# Nanobody mutations against the ferredoxin component of a naphthalene dioxygenase system

The target is the ferredoxin component of the naphthalene 1,2-dioxygenase/salicylate 5-hydroxylase systems from Planctomycetota.

Target sequence: MPNTDWLPAAELADVPPGTAAEAVVGDAIVALVNVNGDIHALDGMCAHQGGPLGRGKLEGCTLTCPWHGWQYDAMTGQQLLSQHIRQRRYPVRIEGGTILVRLSDG

Starting nanobody, numbered sequentially along the chain: EVQLVESGGGVVQPGGSLRLSCAASGFTSDNYVDYWYRQAAGIERELIATIPSDGETDYVDSVKGRFTISRDNSENTMYLQMNSLRAEDTGLYYCARNDLVEYEPTYWGQGTLVTVSS

A model of the two together, with the target as the first chain:
Amino acid sequence: MPNTDWLPAAELADVPPGTAAEAVVGDAIVALVNVNGDIHALDGMCAHQGGPLGRGKLEGCTLTCPWHGWQYDAMTGQQLLSQHIRQRRYPVRIEGGTILVRLSDG
Amino acid sequence: EVQLVESGGGVVQPGGSLRLSCAASGFTSDNYVDYWYRQAAGIERELIATIPSDGETDYVDSVKGRFTISRDNSENTMYLQMNSLRAEDTGLYYCARNDLVEYEPTYWGQGTLVTVSS
């Protein structure tokens, strides 16, 4: 039996292509982003004062935090101005229309 | 109708300076972020500086100490002062605004060309 901590985050239908969504997964806030059909998961607390990154605007591959307008590469979590700031990424799996996220490092 | 219009681009020698302007009109929100982007030939558009309506300015490392973003609220205009210009700074410079209150796309100007060449 595989030992995995995959947790349900959202339904795939609720995160259509070109959108971001906020999900609570266990004790973590996660930003889910759908970049052209590919789901990515990032730490949902923006590095700038913890703004709700999953409620941000996704435009192509650019995710903009709604509090102070910090911008990230939605696939990698890389902050667009500082090479030293990167949001944590979480592994994602889609099963039966449900987006699953693994919070432990894998 | 909202509009952003860049001006001030031109041809300058290495080591020279230019000041770009971005005039905004038609916007009603007072909670927004303004950006300067640039695009060199064959390269993806690059974010280089930000100025939120009520926050601190920030810059990409390659322009820190050489470029200064600022805003004159009485003229509804933001600026990019570019000093110590290098050939690598050549490109089309765009201003952009993201309205943080409305769920609308980022607005873009048409761009102004900066050429740094001897």
């Amino acid at each position: 039996m595989p030992n995995t901590d995959w947790l349900p985050a959202a339904e795939l239908a609720d995160v259509p292509p070109g959108t971001a969504a906020e999900a609570v997964v266990g004790d973590a806030i996660v930003a889910l982003v759908n970049v052209n059909g590919d789901i990515h998961a990032l730490d949902g607390m923006c590095a700038h004062q913890g703004g709700p990154l999953g409620r941000g605007k996704l435009e192509g591959c650019t995710l903009t935090c709604p509090w102070h307008g910090w911008q990230y590469d939605a696939m990698t979590g890389q902050q667009l101005l500082s090479q030293h700031i990167r949001q944590r990424r979480y592994p994602v799996r889609i099963e039966g229309g449900t987006i699953l996220v693994r919070l432990s490092d894998g | 109708e909202v509009q952003l219009v860049e001006s001030g681009g031109g041809v300058v020698q290495p080591g020279g300076s230019l000041r770009l302007s971005c005039a905004a009109s038609g916007f009603t929100s007072d909670n927004y972020v303004d950006y300067w982007y640039r695009q060199a030939a064959g390269i993806e558009r690059e974010l280089i500086a930000t100025i939120p309506s009520d926050g601190e300015t920030d810059y990409v490392d390659s322009v820190k100490g050489r470029f200064t973003i600022s805003r004159d609220n009485s003229e509804n205009t933001m600026y990019l002062q570019m000093n110590s210009l290098r050939a690598e700074d050549t490109g089309l410079y765009y201003c952009a605004r993201n309205d943080l209150v409305e769920y609308e796309p980022t607005y873009w100007g048409q761009g102004t060309l900066v050429t740094v060449s001897s």

All structures and binding effects here are computed predictions that only experiments could confirm.

## Trial 1: Tyr59 to Gln and Thr106 to Lys

Changing the binder's Tyr59 to Gln and Thr106 to Lys has a negative predicted effect. Tyr59, in CDR2, only grazes target Leu81, whereas Thr106, in CDR3, hydrogen bonds to target Glu59 through both backbone and side chain. Lysine might seem a natural partner for glutamate, but the variant cannot be placed reliably, and neither mutation can be blamed alone. The starting sequence remains the working design.

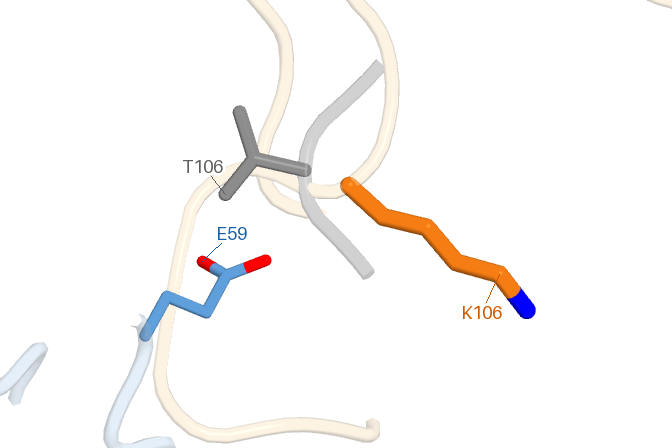
Thr106 to Lys is overlaid on the earlier pose near target Glu59, with the old side chain gray, the new one orange and the target's residues blue. Each close-up shows one of several predicted models, with close polar atoms joined by dashes; a bond that most other predictions lack is treated as absent in the text.

## Trial 2: Val33 to Lys

With Val33 to Lys in CDR1, the nanobody is predicted to bind worse. Valine rests against Gly69 in a target strand. The lysine's contacts are uncertain, but a long, charged side chain probably suits this close approach to the backbone less well than a compact one.

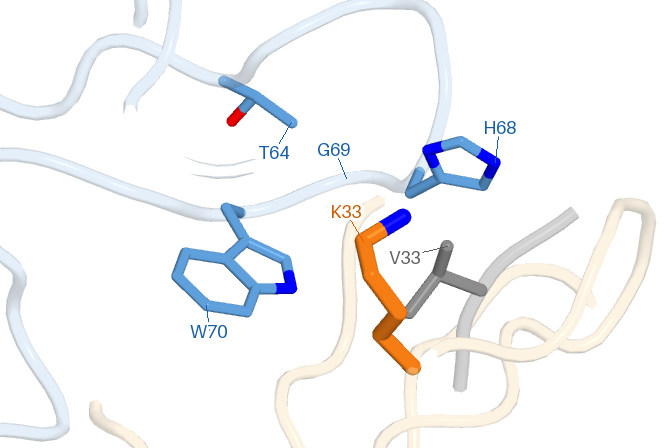
Val33 to Lys is shown with target Thr64, His68, Gly69 and Trp70.

## Trial 3: Asn98 to Ser

The CDR3 mutation Asn98 to Ser ranks lower than the working design. Asn98 lies against target Lys57 and hydrogen bonds to it. Serine is also polar but may be too short to keep that contact, although there is no dependable model of the complex to check.

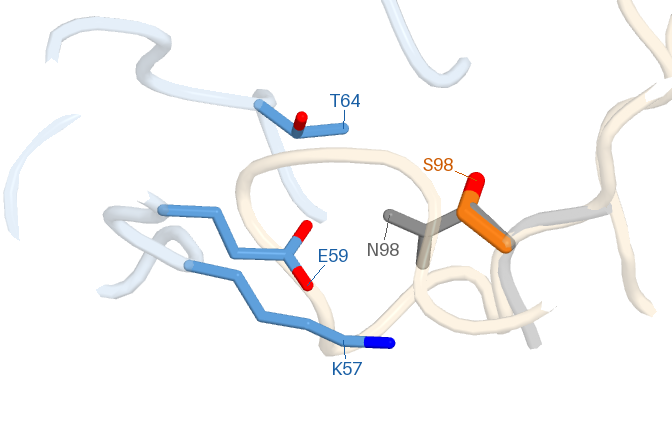
Asn98 to Ser is superimposed on the earlier pose beside target Lys57, Glu59 and Thr64.

## Trial 4: Thr106 to Ile

The modelled interaction gets weaker with Thr106 to Ile. Isoleucine keeps threonine's branched shape but lacks the hydroxyl that bonds to Glu59 on a target strand. Losing that bond is a plausible cause, though the variant's binding geometry is unresolved.

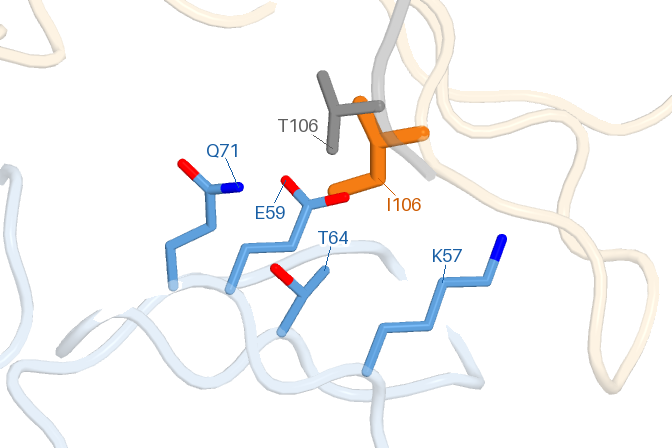
Thr106 to Ile appears with target Lys57, Glu59, Thr64 and Gln71.

## Trial 5: Thr50 to Ile and Thr106 to Val

Together, Thr50 to Ile and Thr106 to Val are predicted to be damaging. In the working design, Thr50 of CDR2 sits against target Leu81. Both mutations replace a hydroxyl with hydrocarbon, which at position 106 removes a bonding partner for target Glu59. The pair yields no trustworthy arrangement, and this trial alone cannot separate their effects.

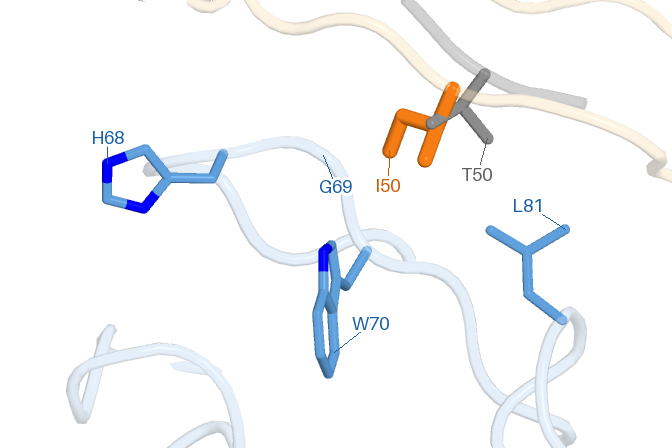
Thr50 to Ile is drawn beside target His68, Gly69, Trp70 and Leu81.

## Trial 6: Pro52 to Gln and Pro105 to Arg

The variant carrying Pro52 to Gln and Pro105 to Arg ranks lower. Pro52 in CDR2 just brushes target His68, and Pro105 in CDR3 is similarly marginal at target Glu59. Such light contacts do not explain the result, and the new ones are uncertain. Replacing prolines can loosen loops, which may matter here.

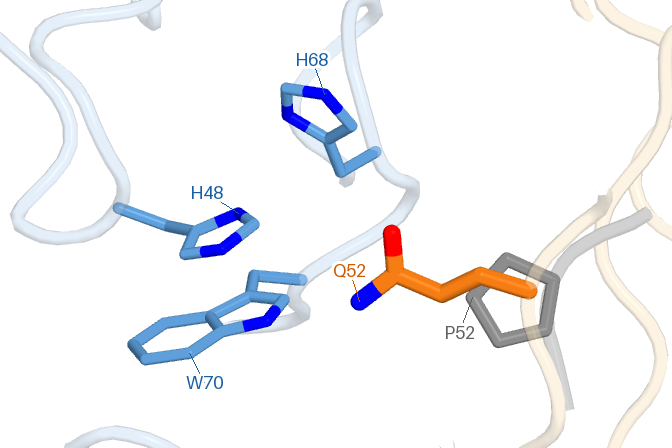
Pro52 to Gln is laid over the earlier pose near target His48, His68 and Trp70.

## Trial 7: Tyr59 to Asn and Thr106 to Val

Combining Tyr59 to Asn with Thr106 to Val weakens the modelled interaction. The binder gives up an aromatic ring near target Leu81 and the hydroxyl facing target Glu59, and its placement becomes unclear. Valine is almost the same size as threonine, so any cost at position 106 would probably come from chemistry more than bulk.

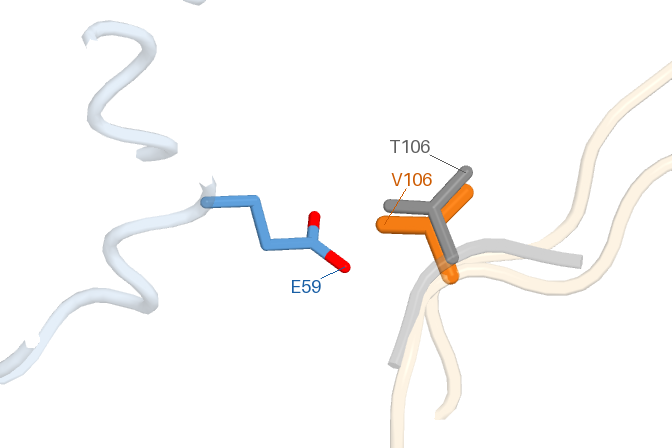
Thr106 to Val is shown next to target Glu59.

## Trial 8: Leu100 to Asn

For Leu100 to Asn in CDR3, the predicted effect is negative. Leucine nestles against Pro66 and His68 in a target loop. No reliable complex emerges for asparagine, but its polar amide is presumably a poorer match for those rings.

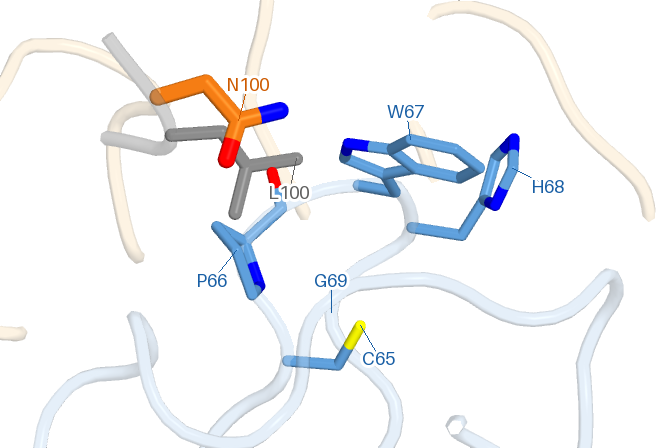
Leu100 to Asn is overlaid on the earlier pose beside target residues Cys65 through Gly69.

## Trial 9: Thr50 to Ile

On its own, Thr50 to Ile is predicted to be advantageous, and it enters the working design. Isoleucine keeps the contact with target Leu81 and also reaches target Trp70, while the binder's Asp58 shifts from Leu81 to Trp70. A larger nonpolar side chain seems to fit this hydrophobic patch better.

This variant differs from that of trial 5 only in retaining Thr106, so the lower rank there points to Thr106 to Val.

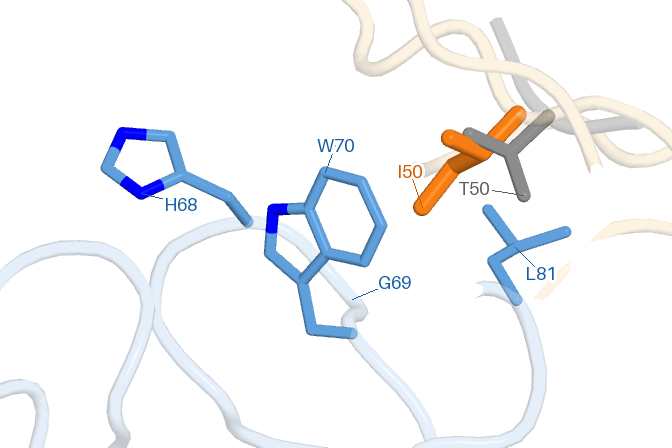
Thr50 to Ile appears among target His68, Gly69, Trp70 and Leu81.

## Trial 10: Tyr59 to Ala and Leu100 to Thr

With Tyr59 to Ala and Leu100 to Thr, the binder is predicted to bind far worse than the new working design. Both side chains shrink, and no convincing bound arrangement remains. Poorer coverage of target Pro66 and His68 would agree with trial 8, but removing the tyrosine ring may contribute too.

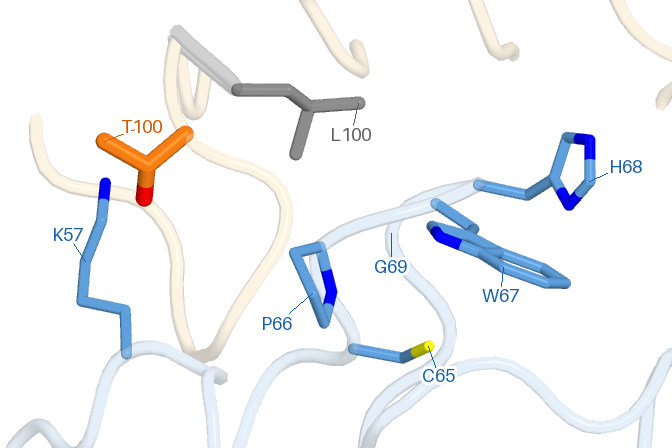
Leu100 to Thr is superimposed on the earlier pose with target Lys57 and Cys65 through Gly69.

## Trial 11: Val33 to His

Val33 to His ranks lower, so valine stays. Histidine keeps the contact with target Gly69, leans on target His68 and hydrogen bonds to the target backbone at Pro66 and Gly69. The binder's Tyr35 and Asp58 also gain packing against target Gly69 and Leu81, respectively. These added contacts do not account for the drop. As with lysine, fitting a larger polar group here may cost more than it returns.

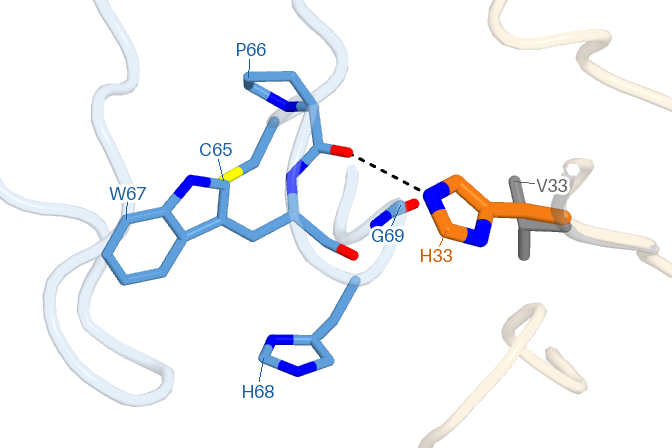
Val33 to His is drawn with target residues Cys65 through Gly69.

## Trial 12: Tyr35 to Thr and Glu104 to Arg

The predicted effect of Tyr35 to Thr with Glu104 to Arg is strongly negative. Tyr35 in CDR1 hydrogen bonds to the backbone of target Gly69 and lies against target Gln71, a reach threonine is unlikely to match. Glu104 in CDR3 bonds to target Lys57 through its own backbone, and arginine would bring positive charge near that lysine. Either change could be responsible, and the variant's position on the target is uncertain.

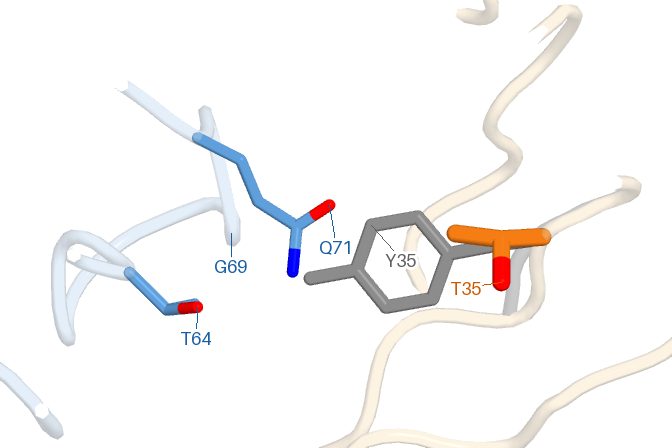
Tyr35 to Thr is shown with target Thr64, Gly69 and Gln71.

## Trial 13: Pro52 to Asn and Asn98 to Phe

With Pro52 to Asn and Asn98 to Phe, the modelled interaction gets much stronger, and both join the working design. Phe98 gives up the hydrogen bond to target Lys57 and packs against Lys57 and Thr64, whose hydrocarbon portions can suit an aromatic ring. Asn52 only skims target His68 and Trp70.

Elsewhere, the binder's Glu56 gains a hydrogen bond to target His48, and its Tyr103 gains one to the backbone of target Arg55. The backbone bond from binder Glu104 to target Lys57 disappears. The new packing is an appealing explanation, but the gain belongs to the pair.

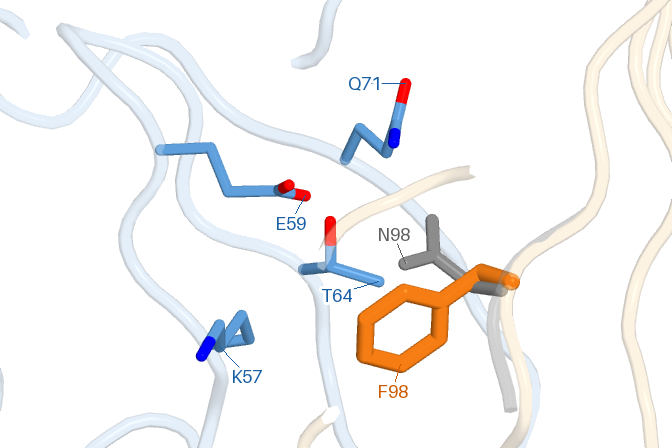
Asn98 to Phe appears beside target Lys57, Glu59, Thr64 and Gln71.

## Trial 14: Tyr103 to Met

The CDR3 variant Tyr103 to Met is predicted to bind better and becomes the working design. Methionine loses the bond to target Arg55 but stays against target Gly56 and Lys57. It also reaches target Pro66, and its backbone hydrogen bonds to Lys57. The flexible side chain may let this stretch settle more closely than the rigid ring allows.

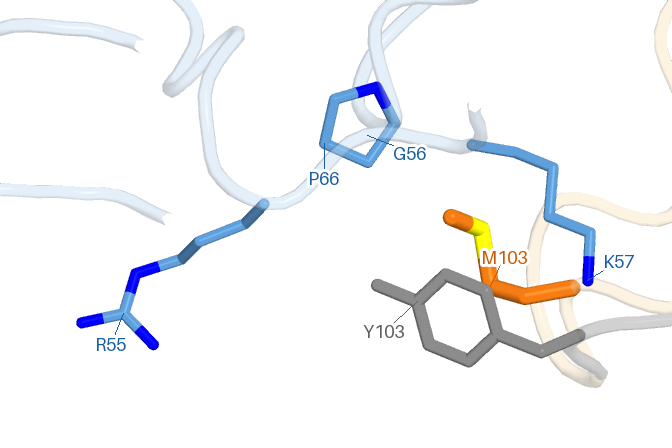
Tyr103 to Met is drawn with target Arg55, Gly56, Lys57 and Pro66.

## Trial 15: Phe98 to Gln

Phe98 to Gln is predicted to be very damaging. Glutamine still touches target Thr64 but no longer packs against target Lys57, and the binder's Met103 loses its backbone bond to that lysine. Binder Leu100 trades target Trp67 for Gly69, while binder Glu56 picks up target Trp70. This single mutation supports keeping Phe98 and, like trial 3, suggests that engaging Lys57 is this position's main job.

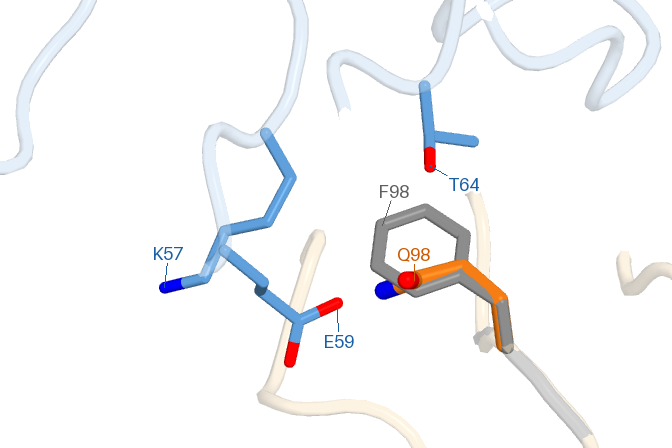
Phe98 to Gln is shown near target Lys57, Glu59 and Thr64.

## Trial 16: Asp58 to Ile

Asp58 to Ile in CDR2 ranks far lower. Aspartate rests against target Trp70. Isoleucine touches both Trp70 and target Leu81, but the binder's Ile50 loses its own contact with Trp70. The neighboring isoleucines may compete for space, so the chemistry favored at position 50 does not carry over.

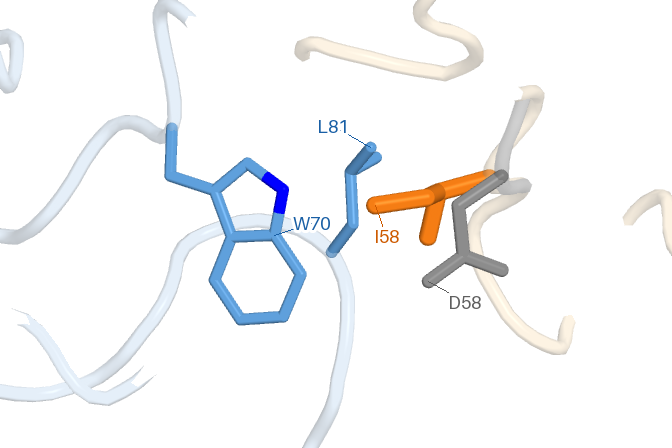
Asp58 to Ile appears with target Trp70 and Leu81.

## Trial 17: Glu56 to Thr

Changing Glu56 to Thr in CDR2 makes the modelled interaction weaker, so glutamate is retained. Glu56 hydrogen bonds to His48 in a target loop, whereas threonine makes no consistent contact with the target. It is probably too short to span the gap.

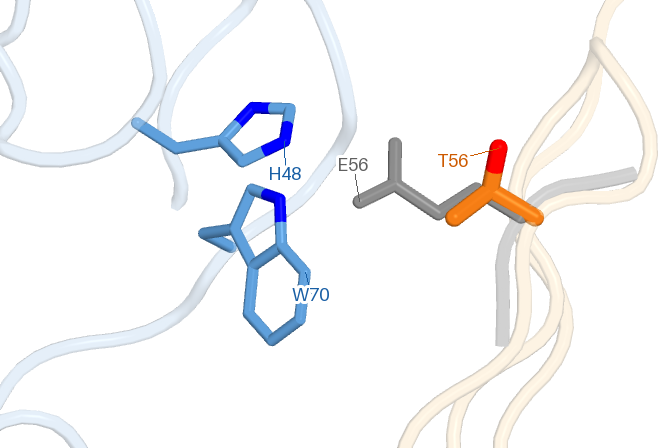
Glu56 to Thr is drawn beside target His48 and Trp70.

## What this target wants from a binder

The highest-ranked design is that of trial 14, carrying Thr50 to Ile, Pro52 to Asn, Asn98 to Phe and Tyr103 to Met. It is predicted to bind far better than the start, with a confidently modelled interface.

Final sequence: EVQLVESGGGVVQPGGSLRLSCAASGFTSDNYVDYWYRQAAGIERELIAIINSDGETDYVDSVKGRFTISRDNSENTMYLQMNSLRAEDTGLYYCARFDLVEMEPTYWGQGTLVTVSS

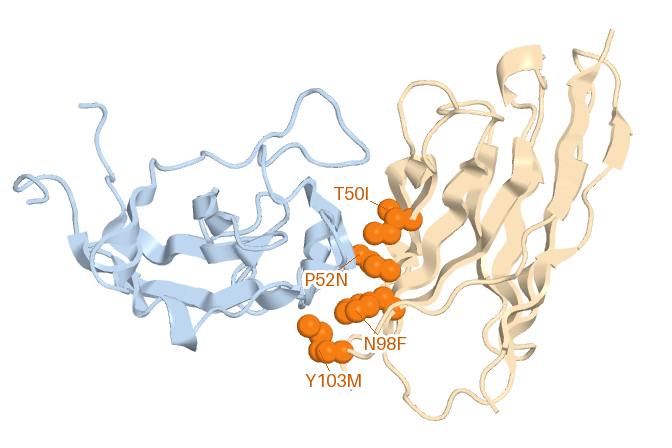
The whole final complex is shown with the target pale blue, the binder pale orange and the side chains that differ from the start as orange spheres.

In CDR3, the predictions favor nonpolar packing: aromatic Phe98 on target Lys57 and Thr64, Leu100 on the target loop from Pro66 to His68, and flexible Met103 across target Gly56, Lys57 and Pro66. In CDR2, they favor hydrophobic Ile50 against target Trp70 and Leu81, with Asp58 alongside. Compact Val33 in CDR1 suits target Gly69.

The preferred polar groups have the reach for specific partners: Tyr35 for the backbone of target Gly69, Glu56 for target His48 and Thr106 for target Glu59. In the binder's framework, Tyr37 bonds to target Gln71 and Leu47 lies against target Gln71, Leu80 and Leu81, although no trial varies either.

The predictions argue against larger polar residues at binder position 33, isoleucine at 58, serine or glutamine at 98, small polar residues at 100, and losing the hydroxyl at 106. Extra contacts alone do not ensure better predicted binding, so check what each new side chain does to its neighbors as well.